# Reading an antibody interface with an Enterococcus DUF2969 protein

The target is a DUF2969 domain-containing protein from Enterococcus, possibly just one domain of it: MSKKNKDIEVRIEEEQQKVDGQQVIITKLLIGKKEIGRIVPKDSKKFTLEMNSENTGTVKSVEEGIETIIRQWNLAE

The starting binder is an antibody Fv with a heavy chain (HC) and a light chain (LC): VH: EVQLVESGGGLIQPGGSLRLSCVVSGFTVSNNLMSWIRQAPGKGLEWVSVITYVGSTYYADSVKGRFTISRDSSQNTLYLQMNSLRAEDTAVYYCARLYPDDNAWGQGTLVTVSS VL: DIQMTQSPSPLSASVGDRVTITCQASQDIDDNLNWYQQKPGKAPKLLIHDASSLQAGVPSRFSGSGSGTDFTFTISSLQPEDIATYYCQQNKKLPWTFGGGTKVEIK

Predicted complex (target, then binder):
């Protein structure tokens, strides 16, 4: 049985990374030392979501990306 | 139709405070890496501060502890709160998005710190 | 912090000349080097990113090269509208520092 989000502490880390030849800041979501997803800028309006090293969608904000990754991680439990 | 418009510059005494604003249109401030860059009269460009997508903030050593970058997503506005101002803070202050695909700068606002 | 050293400054040249500006980083920044043009009273304009990648709409007479610590910016045939100050900037590591600038003048 998966825990409610209240019982799981997701950490945010930021990392500067080159994507498509440009330096951007990647937003990583972690539980403990495990990365459960990351949010990668696609352009000035959109972000790509990655979970398990796979593109799992596009969102319009980092906040939406955080919510989406947490929701998807909870459902996969 | 991207626009960045700085305001809030002016003449202030040493030790004073000012808040700069950068009103943005054409993109969402919180979805972008937003920076302040300054240029003292007749001098080069100096990176001052950046705020990231999640709101983490970074500062040049010359302004740490005195300046605070922030944003208001509902007003689509970037801010720079400048406290304990010194003569060496005299500069034109630019707000900018430094992402190469959509690099964009405002026209700047002048801050003069003088007795 | 990564220091960026530009030379020469200033630079005088004639219309039609080949202009070369160099930029040296205090540590290896791979190709994470940008070039900006600034005309008097205007905001800087990004010309080149990633050492050699030209921004859209930038004339082909502008070029950049280099990696590691040594970088070169070239105007193959100087035009009157290219009179400006040119800055390099590294974005390998925060803070994203600028070079001191090179003012290009007509002699």

The site is mostly strand, including I12, E14, Q16, K18, Q22 to I25, P41 to D43 and F47. Loops supply residues such as S44, K60 and S61, and a helix supplies V62 and I66. Binder residues are marked HC or LC, and unmarked residues belong to the target. Numbering is sequential along each chain.

Every structure and binding verdict here comes from computation rather than experiment. Each candidate mutates the working design, meaning the best so far, and is compared with it.

## Candidate 1

Q: How does D to E at LC position 31, with L to A at LC position 94, compare with the starting design?

A: It probably matches it, and neither mutation is kept. In CDR-L1, the aspartate forms a salt bridge with K18, which the longer glutamate only grazes. In CDR-L3, leucine and alanine both just brush Q16. HC Y99 gains contact with P41, perhaps offsetting the lost bridge.

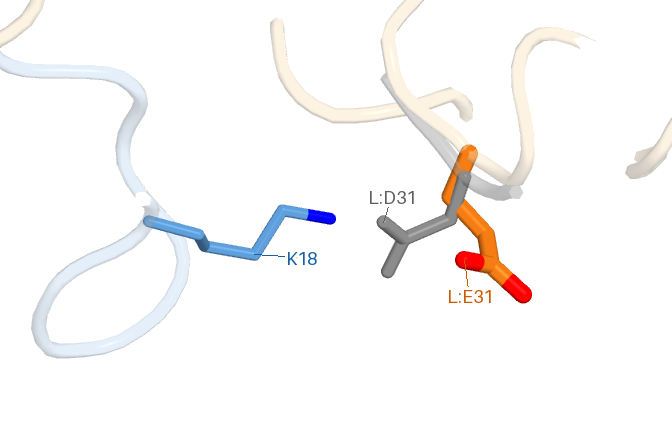
D to E at LC position 31 beside K18, with the old side chain gray, the new one orange and target residues blue. The close-ups each come from a single predicted structure, whose polar contacts are dashed; some don't hold up in repeat predictions, and the text doesn't count them.

## Candidate 2

Q: If we swap L to N at HC position 33, does the binder hold the target differently?

A: Yes, its predicted hold is far weaker, so leucine stays. This CDR-H1 residue rests against I25, and with asparagine the complex cannot be placed reliably. A polar amide is probably a poor partner for that hydrophobic side chain.

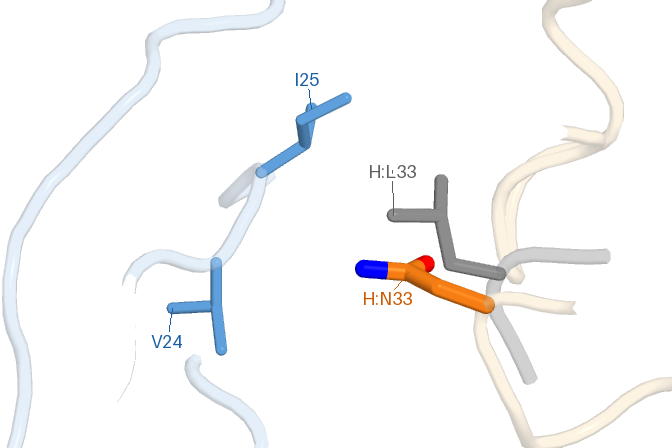
L to N at HC position 33, with V24 and I25.

## Candidate 3

Q: Would you expect V to R at HC position 54, with D to S at HC position 101, to loosen the hold?

A: Yes, the predicted hold loosens greatly, and both are dropped. The CDR-H2 valine lies against I12 and E14, while the CDR-H3 aspartate hydrogen-bonds to Q22. The candidate has no trustworthy pose. Arginine may fit badly beside I12, but the two effects cannot be separated.

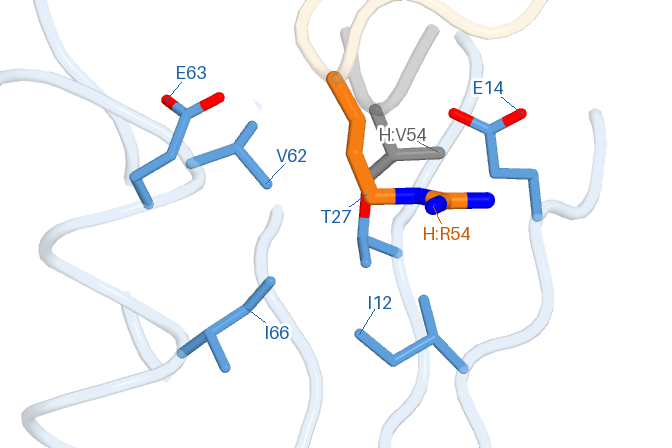
V to R at HC position 54, with I12, E14, V62 and I66.

## Candidate 4

Q: Does D to Y at HC position 101 help or hurt?

A: Neither, by prediction, so aspartate stays. Tyrosine loses the side-chain hydrogen bond to Q22 but keeps the backbone bond and the packing, while HC D102 gains a bond to the S44 backbone. The carboxylate appears dispensable here.

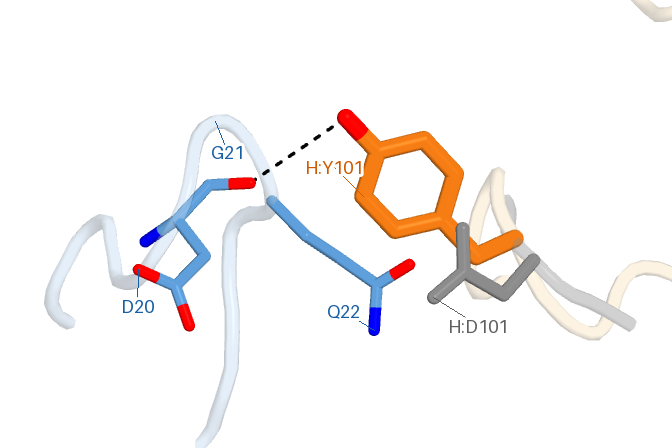
D to Y at HC position 101, with D20, G21 and Q22.

## Candidate 5

Q: Is binding gained or reduced with Y to W at HC position 99 and N to D at LC position 32?

A: Predicted binding is gained, and this becomes the working design. The CDR-H3 tyrosine only skims Q22 and V24, whereas the larger tryptophan lies against both and reaches P41 through S44. In CDR-L1, aspartate turns a hydrogen bond with K18 into a salt bridge while keeping the Q23 contacts. Broader packing and charge pairing are both plausible causes, and neither is isolated.

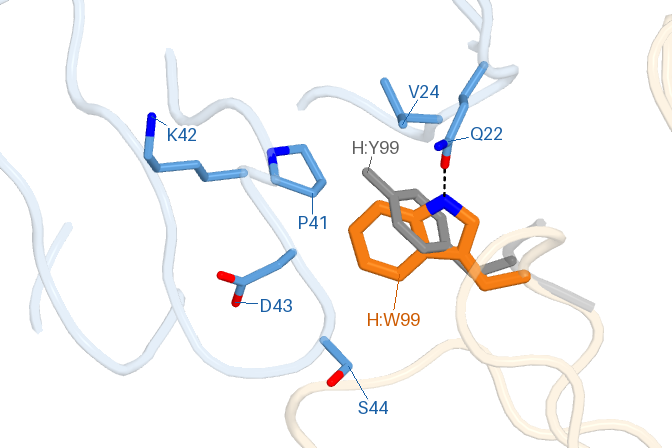
Y to W at HC position 99, with Q22, V24 and P41 through S44.

## Candidate 6

Q: In which direction does V to I at HC position 54 move binding?

A: Upward: predicted binding improves, and isoleucine joins the working design. It touches I12 and E14, just as valine does. Its extra carbon may fill the space more snugly, though the contacts alone do not explain the gain.

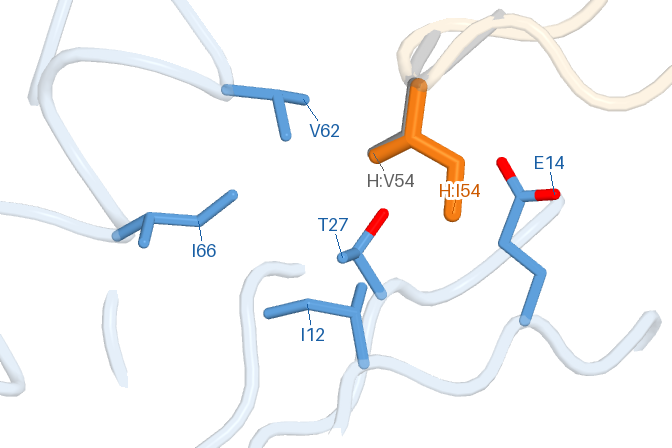
V to I at HC position 54, with I12, E14, V62 and I66.

## Candidate 7

Q: How does D to Y at LC position 32 compare with the working design?

A: It probably performs far worse and is discarded. Aspartate pairs with K18 and hydrogen-bonds to Q23, while tyrosine leaves the binding pose uncertain. Lost charge is unlikely to be the whole reason, since neutral asparagine sits here at the start, so the ring may be too bulky.

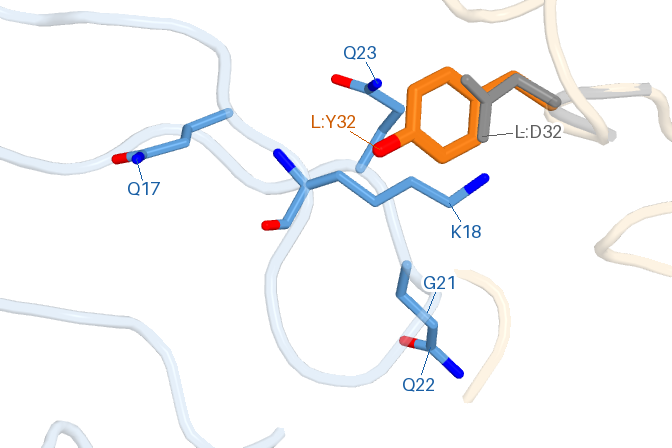
D to Y at LC position 32, laid onto the earlier design's pose near K18, Q22 and Q23.

## Candidate 8

Q: If we swap L to D at HC position 33 and I to L at HC position 54, does the hold change?

A: Yes, the modelled hold drops sharply, and neither is kept. The original residues cover I25, I12 and E14, and no dependable pose emerges for their replacements. A charge against I25 is a likely problem, given candidate 2, but leucine's different branching could also contribute.

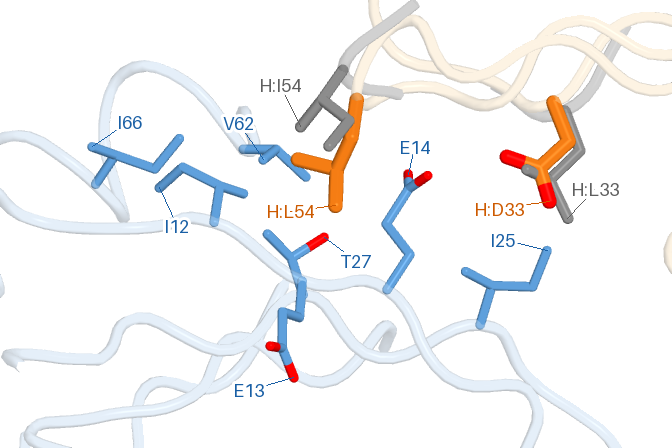
I to L at HC position 54 and L to D at HC position 33, laid onto the earlier design's pose near I12, E14 and I25.

## Candidate 9

Q: Would you expect Y to F at HC position 53, with S to F at HC position 56, to loosen the hold?

A: Yes, it is predicted to loosen severely, so both are dropped. In CDR-H2, the tyrosine nestles among I25, P41, F47 and V62, and the serine hydrogen-bonds to E14. The candidate has no reliable pose. Each mutation removes a hydroxyl, and the second also adds bulk beside an acid, but either could be responsible.

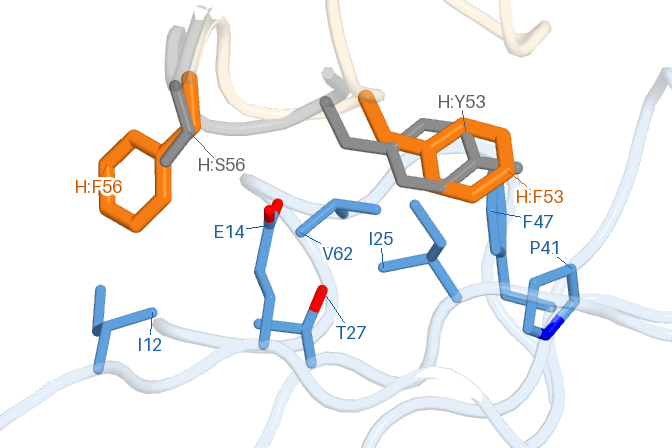
Y to F at HC position 53 and S to F at HC position 56, with E14, I25, P41, F47 and V62.

## Candidate 10

Q: Does D to Q at HC position 102 help or hurt?

A: Neither, in the model, and aspartate remains. This CDR-H3 residue hydrogen-bonds to S44. Glutamine bonds to the D43 backbone instead and touches both residues, while HC W99 picks up I25. One polar contact seems to substitute for another.

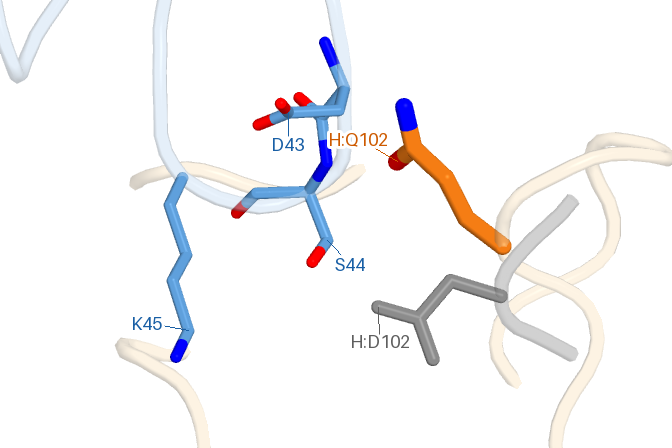
D to Q at HC position 102, with D43, S44 and K45.

## Candidate 11

Q: Is binding gained or reduced with L to F at HC position 33?

A: Predicted binding is greatly reduced, so leucine stays. Phenylalanine still meets I25, and the contacts do not explain the loss. Taken with the polar replacements, this suggests the position needs leucine's size and shape as well as its hydrophobicity.

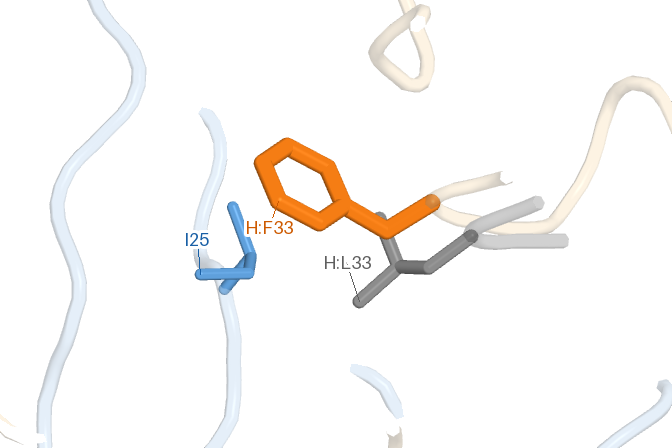
L to F at HC position 33, with I25.

## Candidate 12

Q: In which direction does T to Y at HC position 52 move binding?

A: Strongly upward, by prediction, and this becomes the working design. The CDR-H2 threonine hydrogen-bonds to E14. Tyrosine gives up that bond but spreads across E14 and I25. The backbones of HC Y53 and HC I54 now bond to E14, and HC N32 settles against S44. The ring probably helps seat the whole loop.

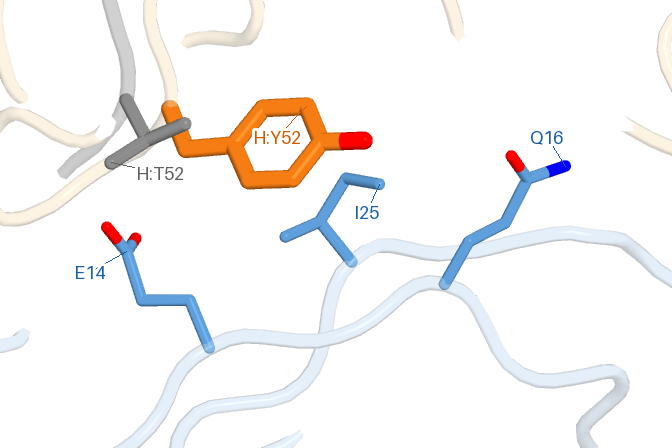
T to Y at HC position 52, with E14, Q16 and I25.

## Candidate 13

Q: How does Y to K at HC position 52 compare with the working design?

A: It probably falls far short, and tyrosine stays. Lysine still touches E14 and I25 but forms no salt bridge with the glutamate. Elsewhere, HC N31 loses F47, HC N32 loses S44 and HC I54 loses V62. A flexible chain seemingly cannot brace the neighbouring residues as the ring does.

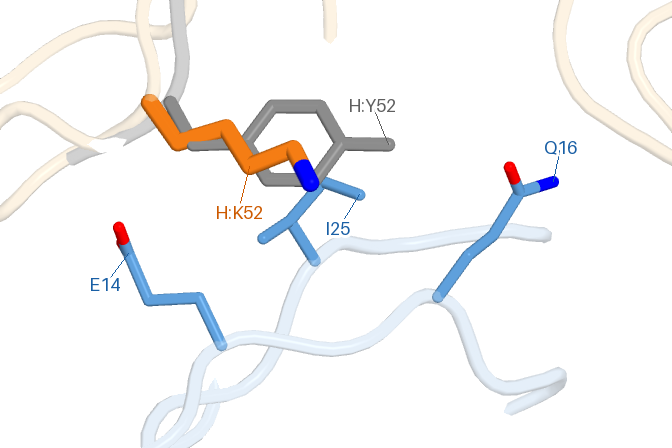
Y to K at HC position 52, with E14, Q16 and I25.

## Candidate 14

Q: If we swap N to M at HC position 31 and D to Q at LC position 32, does the hold change?

A: Yes, the computed hold is much weaker, and both are discarded. In CDR-H1, methionine keeps F47 and S61 but merely touches K60, where asparagine hydrogen-bonds to the backbone. Glutamine keeps Q23 but loses the K18 salt bridge. HC W99 also slips off Q16 and I25, and LC K92 loses its bond to Q16, although LC H49 gains Q22. Either mutation could drive the decline.

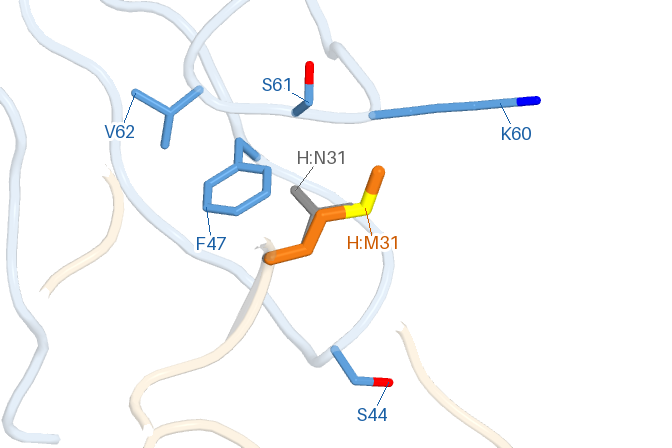
N to M at HC position 31, with F47, K60 and S61.

## Candidate 15

Q: Would you expect I to V at HC position 54 to loosen the hold?

A: No, the predicted hold is about unchanged, and isoleucine stays. Valine loses I12 and V62 but keeps its packing and backbone bond with E14. The advantage seen in candidate 6 seems to depend on context, perhaps mattering less with HC Y52 in place.

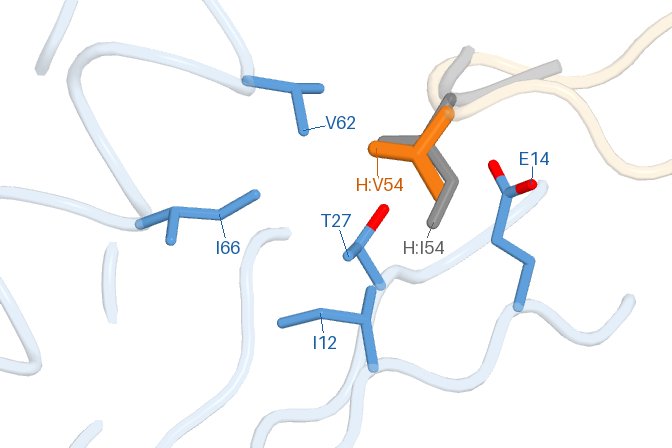
I to V at HC position 54, with I12, E14 and V62.

## Candidate 16

Q: Does K to N at LC position 93 help or hurt?

A: Neither, as modelled, so lysine remains. This CDR-L3 residue only grazes Q16, and asparagine makes no lasting contact. HC I54 loses V62 without evident cost. The position probably contributes little to the interface.

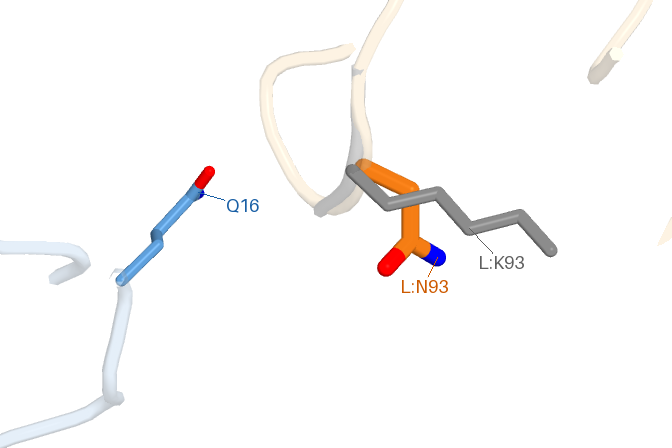
K to N at LC position 93, with Q16.

## Candidate 17

Q: Is binding gained or reduced with N to S at HC position 31?

A: Neither; predicted binding is about the same, and asparagine stays. Serine loses S61 but keeps F47 and the hydrogen bond to the K60 backbone, while HC R97 gains S44. A small polar side chain appears sufficient.

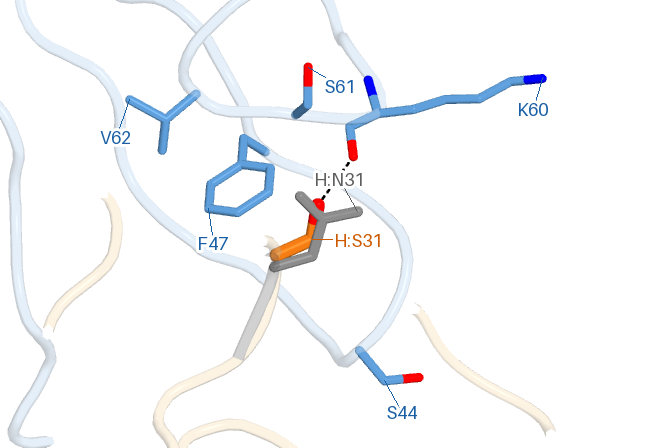
N to S at HC position 31, with F47, K60 and S61.

## Candidate 18

Q: In which direction does S to A at HC position 56 move binding?

A: Steeply downward, by prediction, so serine stays. It hydrogen-bonds to E14 through both side chain and backbone, whereas alanine hardly reaches E14. HC P100 also loses V24 and K42. Since only a hydroxyl is removed, that group probably anchors the loop, which would fit candidate 9 too.

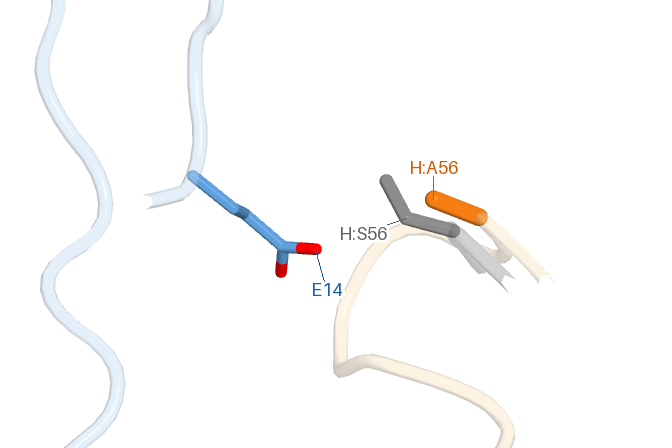
S to A at HC position 56, with E14.

## What this target wants

The best design is candidate 12, with a confidently modelled interface and far better predicted binding than the start. It carries T to Y at HC position 52, V to I at HC position 54, Y to W at HC position 99 and N to D at LC position 32.

Its sequence is: VH: EVQLVESGGGLIQPGGSLRLSCVVSGFTVSNNLMSWIRQAPGKGLEWVSVIYYIGSTYYADSVKGRFTISRDSSQNTLYLQMNSLRAEDTAVYYCARLWPDDNAWGQGTLVTVSS VL: DIQMTQSPSPLSASVGDRVTITCQASQDIDDDLNWYQQKPGKAPKLLIHDASSLQAGVPSRFSGSGSGTDFTFTISSLQPEDIATYYCQQNKKLPWTFGGGTKVEIK

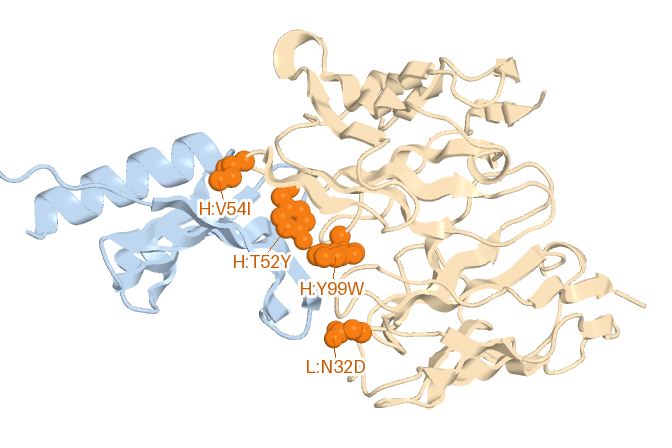
The whole final complex, with the target pale blue, the binder pale orange and side chains that differ from the start as orange spheres.

The predictions favor close packing around I25 and hydrogen bonds to E14. That means leucine at HC 33, tyrosine at HC 52 and serine at HC 56. HC 54 suits isoleucine, or valine once HC Y52 is present. HC Y53 covers I25, P41, F47 and V62, though it is never varied alone.

They also favor tryptophan at HC 99 together with aspartate at LC 32. In the final model, the tryptophan has shifted to lie against Q16, Q23, V24 and I25, while LC D31 and LC D32 both pair with K18. HC 31 accepts a small polar residue that bonds to the K60 backbone. HC 101, HC 102 and LC 93 each tolerate a replacement, as do LC 31 and LC 94 together.

The predictions argue against polar or aromatic residues at HC 33, lysine at HC 52, a bulky ring at LC 32, and losing the hydroxyl at HC 56.